Engineer: What is the target?

Analyst: It is a transcriptional regulator of the Nlp family from Pseudovibrio, possibly just one domain of it. The binder is a nanobody, and we number each chain sequentially, without an antibody numbering scheme. All structures and binding outcomes here are computed predictions, not experimental measurements.

Engineer: Here is the target sequence: MTHTREDDMDSAEILFLLRKAGRSYAFVDRTYTLPKGTAVNTARQPHPRGEQALAKVLGLSPLNIWPSRYDASTGERLSPQPLENYRTQRILAQRQNVTPDLTCEAAA

And the starting nanobody: QVQLVESGGGLVQPGRSLRLSCAASGYDFDILYMAWYRQAPGKQRELVASILITGRIRYADSVKGRFTISRDNGKNTVYLQMNSLKPEDTAVYYCNVGYGEYWGQGTQVTVSS

Structure prediction before any mutation:
Amino acid sequence: MTHTREDDMDSAEILFLLRKAGRSYAFVDRTYTLPKGTAVNTARQPHPRGEQALAKVLGLSPLNIWPSRYDASTGERLSPQPLENYRTQRILAQRQNVTPDLTCEAAA
Amino acid sequence: QVQLVESGGGLVQPGRSLRLSCAASGYDFDILYMAWYRQAPGKQRELVASILITGRIRYADSVKGRFTISRDNGKNTVYLQMNSLKPEDTAVYYCNVGYGEYWGQGTQVTVSS
Repeated sequence: MTHTREDDMDSAEILFLLRKAGRSYAFVDRTYTLPKGTAVNTARQPHPRGEQALAKVLGLSPLNIWPSRYDASTGERLSPQPLENYRTQRILAQRQNVTPDLTCEAAA
Repeated sequence: QVQLVESGGGLVQPGRSLRLSCAASGYDFDILYMAWYRQAPGKQRELVASILITGRIRYADSVKGRFTISRDNGKNTVYLQMNSLKPEDTAVYYCNVGYGEYWGQGTQVTVSS
């Protein structure tokens, strides 16, 4: 079973869950000795250490958070990651209106 | 002091139903993740179903369409409705609160003629 990035939690949903657990993105960075901003960036694009750290703090598996980054049948992290998972809003290419590909996904 | 109280297991004939319950107490924060796992003799413990506080649900492929997980956040209780039971569902079923954090003692479910 293969999932797309549309199935992943976004940074706002992850933040909501962190706050329900009494935590923050900064707490994750400090607790797992990650560079500042790593947990927030992990919500936006693949980062193996950040994925493990966020999952641990939330009490979830990384597959629960980012189905598109893991093989649903084995639970193993995909390697290499699909390039789509690295796509971010292009700020420098485009002082223009750049819509993330995921903005076309159905709202839950 | 986290305590998990499981109930609802037993011996049933194929095609029948059971409903498992697990109530959690003593957890310091909102419980984000609740799940049921099972372990048959000689096999590894496997996820049966999980449910997040937001309502996101996952099922093992082998139980989709037959089992239903739900939770009552006011009671910190997770349920597993098991319909159309098969002999292959025979296992000890474990309640899990917090992914991998706390485990119930397990309740036996036996599906046999």

Where does it sit?

Analyst: The modelled site includes the target's helical residues E13, F16, L17, K20, A21, L58 and N64, and the loop running through G59, L60 and S61. We compare each mutant with the template, meaning the best design so far, which is initially the starting nanobody.

Engineer: What does Y33K in CDR1 do?

Analyst: It ranks lower. The binder's tyrosine rests against the target's L60 and N64, while the lysine mutant has no reliable placement. A charged side chain may be a poor partner for that leucine.

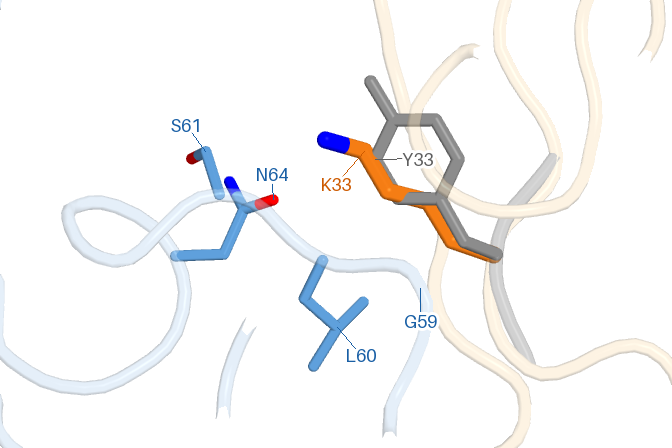
Y33K is overlaid on the earlier pose near target L60 and N64, with the old side chain gray, the new one orange and target residues blue. The close-ups each come from a single predicted structure, whose polar contacts are dashed; the discussion ignores those that don't recur across predictions.

Engineer: And Y99H, in CDR3?

Analyst: This mutant also ranks below the template. The binder's Y99 makes a backbone-to-backbone hydrogen bond with target G59 and lies against L60 and S61. Histidine is smaller and more polar, but the pose is too uncertain to show what changes.

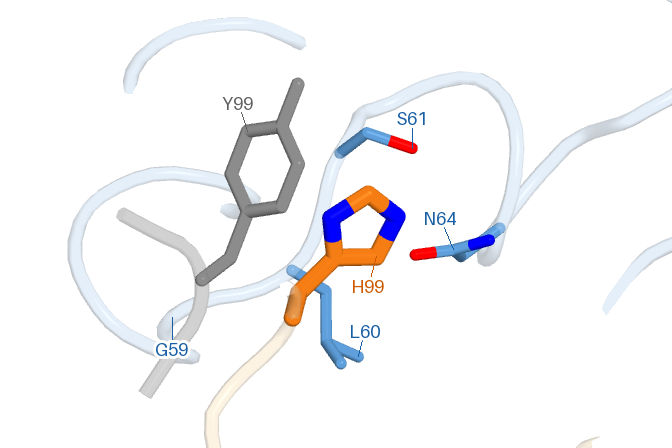
Y99H is shown with target G59, L60 and S61.

Engineer: What about R56P in CDR2 together with Y99H?

Analyst: The pair ranks lower, without a dependable pose. The binder's R56 forms a salt bridge with target E13, hydrogen-bonds to the backbone of D7 and touches M9. Proline cannot supply those polar bonds, but Y99H already lowers the rank alone, so its own cost is unclear.

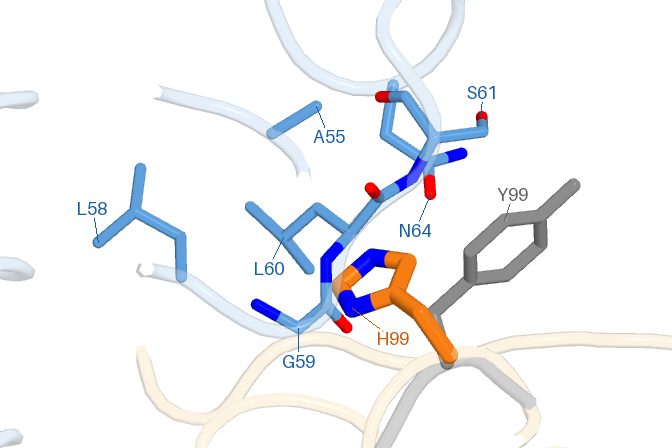
Y99H is overlaid on the earlier pose beside target G59, L60 and S61.

Engineer: How do D30R and Y33S fare, both in CDR1?

Analyst: They rank lower, and the placement is uncertain. D30R swaps the salt-bridge partner of target K20 for a like charge, while Y33S removes the ring that meets target L60 and N64. Either could be responsible.

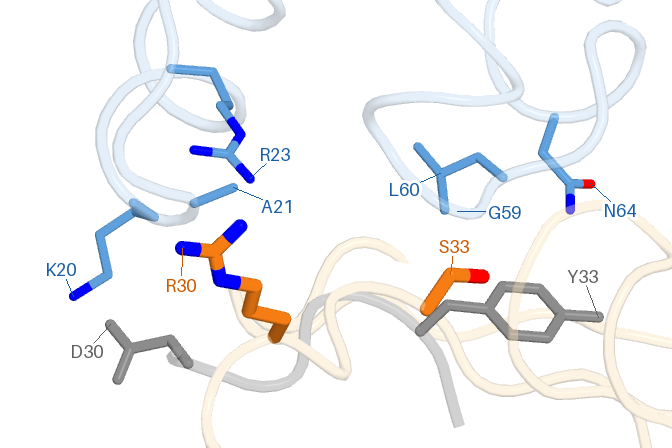
D30R and Y33S are shown with target K20, L60 and N64.

Engineer: And D30Y with Y99F?

Analyst: Lower again. Tyrosine at binder position 30 has no negative charge to offer target K20, and phenylalanine at 99 lacks the original hydroxyl. The model finds no trustworthy pose, and the two effects cannot be separated.

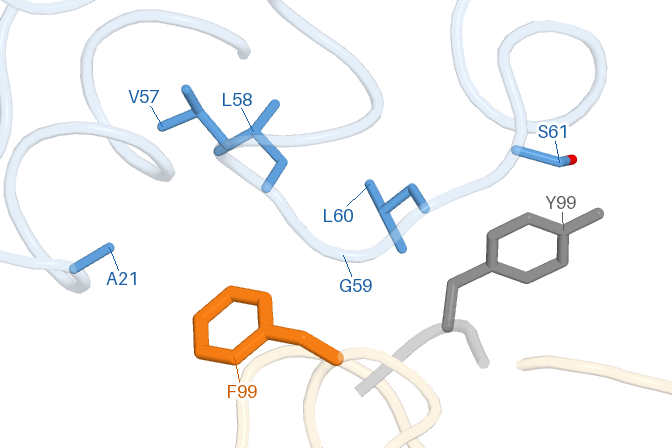
Y99F is shown near target G59, L60 and S61.

Engineer: What happens with L32F in CDR1 plus R58E in CDR2?

Analyst: That combination ranks lower. The binder's L32 nestles against target L17 and L58, and its R58 touches target L63. One mutation adds bulk and the other reverses a charge, but with the pose unresolved, neither can be singled out.

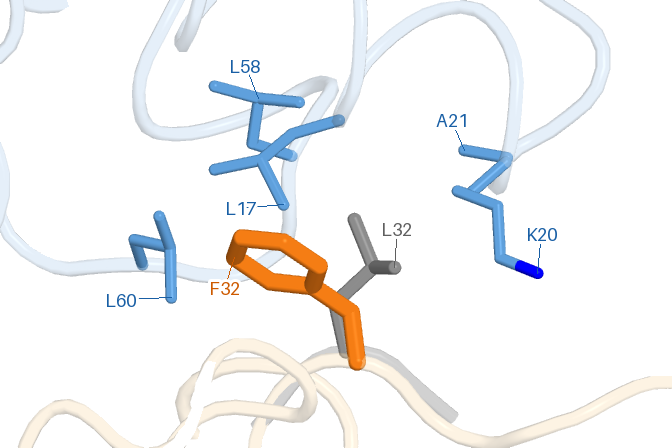
L32F is overlaid on the earlier pose near target L17 and L58.

Engineer: What about Y99F alone?

Analyst: On its own it ranks lower too. Phenylalanine keeps the ring and could in principle keep the backbone bond to target G59, yet the mutant has no reliable pose. The known contacts do not explain why losing the hydroxyl matters.

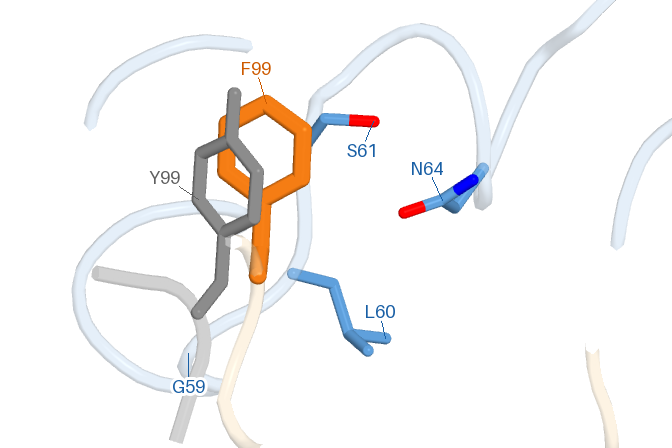
Y99F is shown with target G59, L60, S61 and N64.

Engineer: How about L52I in CDR2 with G98L in CDR3?

Analyst: This mutant ranks far higher and becomes the template. The binder's L52 only grazes target M9 and L60, whereas I52 settles against L60 and N64. Its G98 hardly reaches target G59, while L98 makes firm contact. Binder I53 also gains contact with target K20. Fuller nonpolar packing plausibly explains the gain, though neither mutation can take the credit alone.

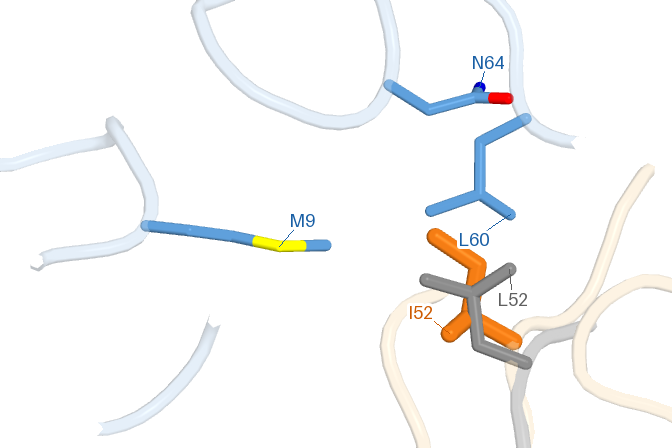
L52I is shown with target M9, L60 and N64.

Engineer: What does L32F do by itself on this template?

Analyst: It ranks lower. The ring keeps target L17 and L58 and adds K20 and A21, and binder R58 gains a hydrogen bond to the backbone of target A72. However, binder F29, T54 and L98 lose their contacts with target A21, F16 and G59, respectively. The bulkier residue seems to gain contacts at its neighbors' expense.

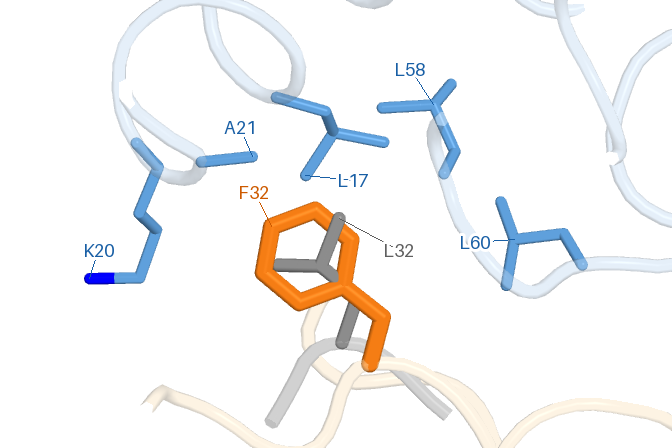
L32F is shown among target L17, K20, A21 and L58.

Engineer: And Y33L?

Analyst: The rank is about the same, so the template keeps its tyrosine. Leucine retains the contact with target L60 and gives up N64. That suggests covering L60 is the main job here, and that it does not take an aromatic ring.

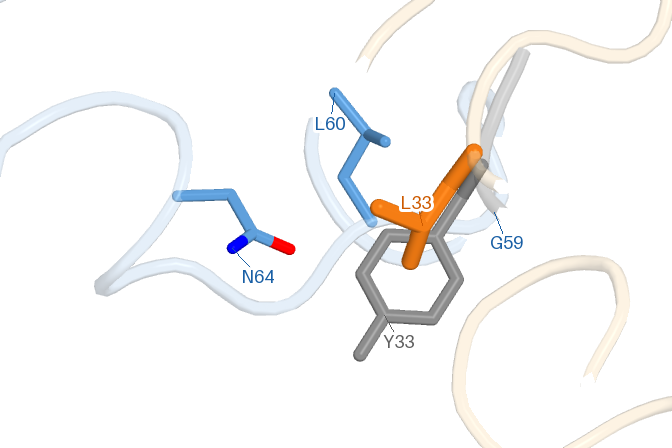
Y33L is shown near target L60 and N64.

Engineer: What about Y33N?

Analyst: It ranks far lower, with no dependable pose. Asparagine is close to leucine in size but polar, so it is probably ill suited to covering target L60. That fits the lower ranks of the lysine and serine mutants, although serine comes with a second mutation.

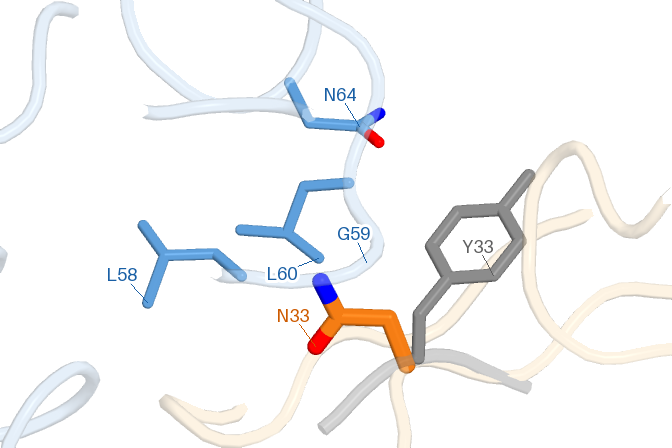
Y33N is overlaid on the earlier pose beside target L60 and N64.

Engineer: How does I53L in CDR2 fare?

Analyst: It ranks higher and is carried forward. Isoleucine touches only target K20, while leucine reaches L17 as well. Binder I52 also picks up target M9, and T54 picks up E13. Moving the side chain's branch farther from the backbone may let this loop sit more snugly against the helix.

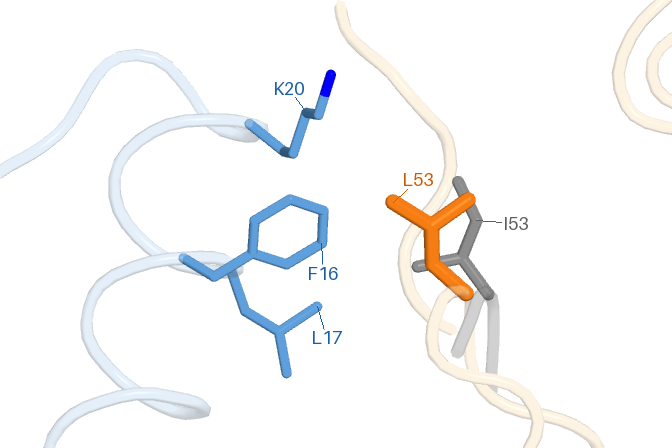
I53L is shown with target F16, L17 and K20.

Engineer: And F29Y in CDR1?

Analyst: It ranks about level with the template, which keeps F29. Both rings lie against target A21 and G22, and the added hydroxyl finds no new partner.

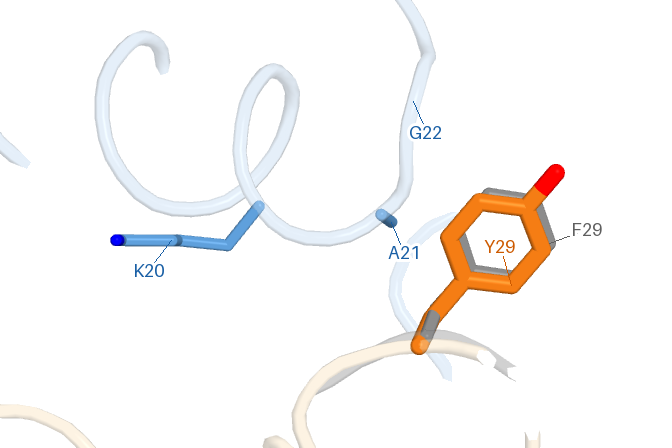
F29Y is shown beside target A21 and G22.

Engineer: What does Y99S do?

Analyst: The serine mutant ranks lower. It keeps the backbone bond to target G59 and the contact with L60, and trades packing against S61 for a hydrogen bond to that residue's backbone. Binder I52 also loses target N64. The new bond apparently does not make up for the lost packing.

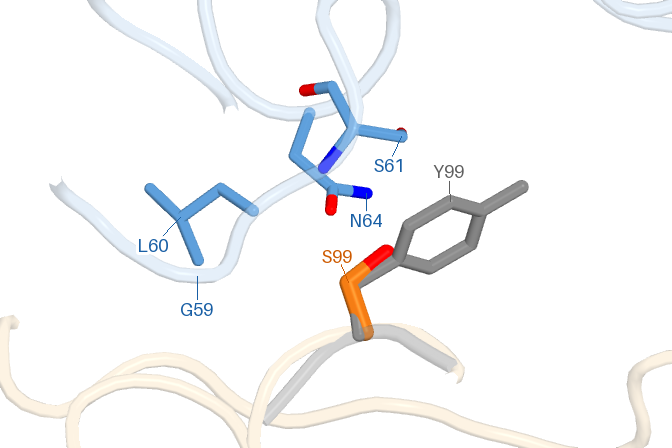
Y99S is shown with target G59, L60, S61 and N64.

Engineer: How about L32Q?

Analyst: The rank is essentially unchanged, so L32 stays. Glutamine still touches target L17 and L58, and adds a hydrogen bond to the backbone of L17. That bond may offset the cost of placing a polar group among leucines.

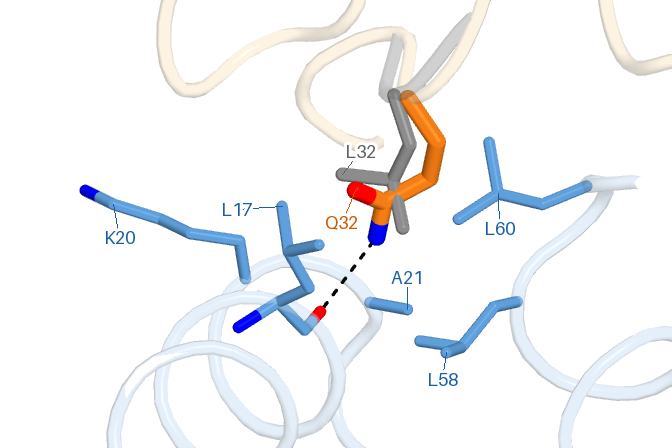
L32Q is shown near target L17 and L58.

Engineer: And Y99H on the current template?

Analyst: Here it ranks about the same, and Y99 stays. Histidine preserves the backbone bond to target G59 and the contacts with L60 and S61. The same mutation ranks lower on the starting nanobody, so the improved packing elsewhere may now make it tolerable.

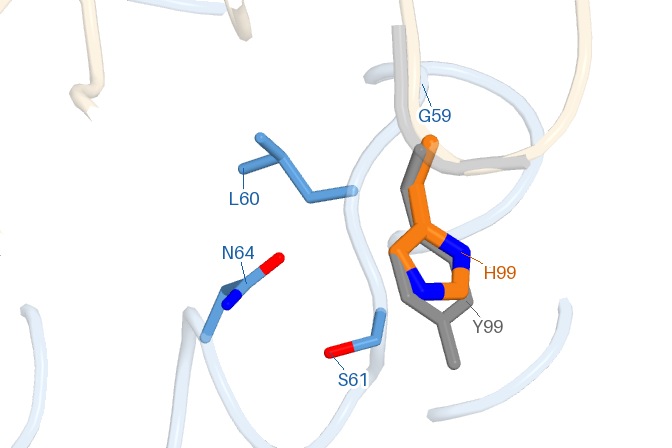
Y99H is shown beside target G59, L60 and S61.

Engineer: What happens with R58F?

Analyst: The rank hardly moves, and the template keeps R58. By now the binder's arginine only brushes target L63, N64 and A72, and phenylalanine makes no lasting contact. This position appears to be peripheral.

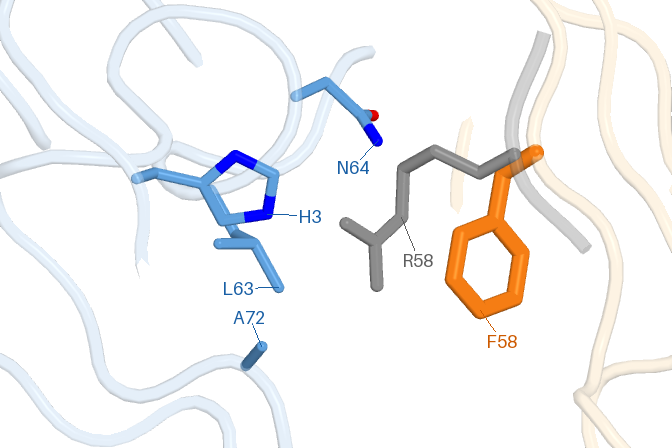
R58F is shown with target L63, N64 and A72.

Engineer: And L32I?

Analyst: It ranks higher and becomes the template. Isoleucine keeps target L17 and L58 and adds L60. It has leucine's size but branches nearer the backbone, which seems to fit these three leucines without the disruption that phenylalanine brings.

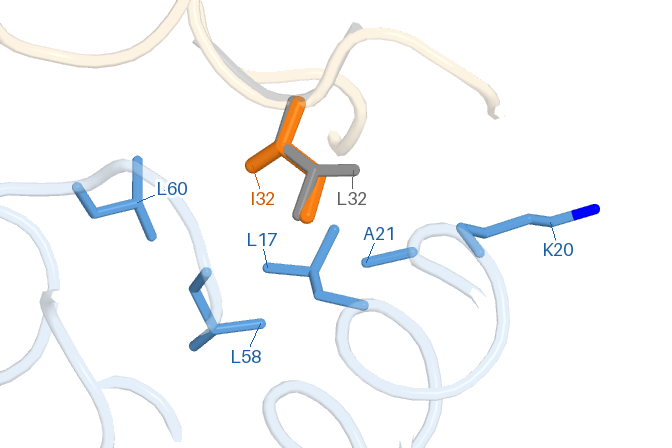
L32I is shown among target L17, L58 and L60.

Engineer: Which design is best overall?

Analyst: The one carrying L32I, L52I, I53L and G98L. It ranks far higher than the start, and its interface is predicted with confidence.

Its sequence is: QVQLVESGGGLVQPGRSLRLSCAASGYDFDIIYMAWYRQAPGKQRELVASIILTGRIRYADSVKGRFTISRDNGKNTVYLQMNSLKPEDTAVYYCNVLYGEYWGQGTQVTVSS

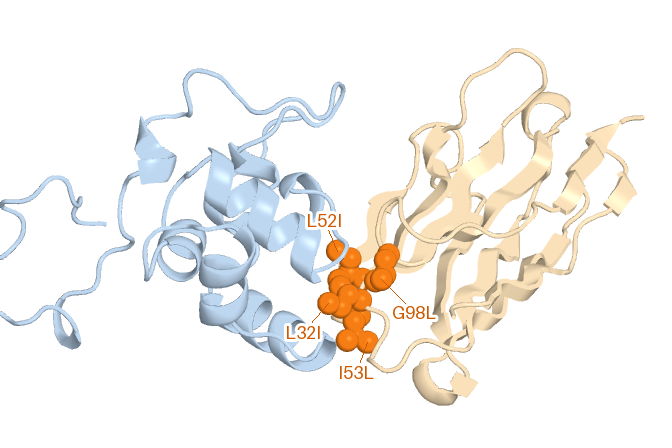
The final complex shows the target in pale blue and the binder in pale orange, with side chains that differ from the start as orange spheres.

Engineer: So what does this target want from a binder?

Analyst: The predictions favor well-shaped aliphatic side chains over its nonpolar patch. Binder I32 meets target L17, L58 and L60, and L53 meets L17 and K20. Binder I52 and L98, which are only assessed together, cover target M9, L60 and G59. Binder position 33 needs a hydrophobic surface for target L60, whether tyrosine or leucine. At 99, tyrosine is the safest choice, bonding through its backbone to target G59 and lying against L60 and S61.

Around that core, binder F29 rests on target A21 and G22, and T54 hydrogen-bonds to E13 while touching F16 and L17. Binder D30 and R56 form salt bridges with target K20 and E13. Those charges look worth keeping, though no single mutation tests them.

The predictions disfavor lysine or asparagine at binder position 33, a bulky ring at 32, and serine or phenylalanine at 99, the latter judged only on the starting nanobody. An extra contact or hydrogen bond is no guarantee of a higher rank, especially when neighboring residues lose their fit.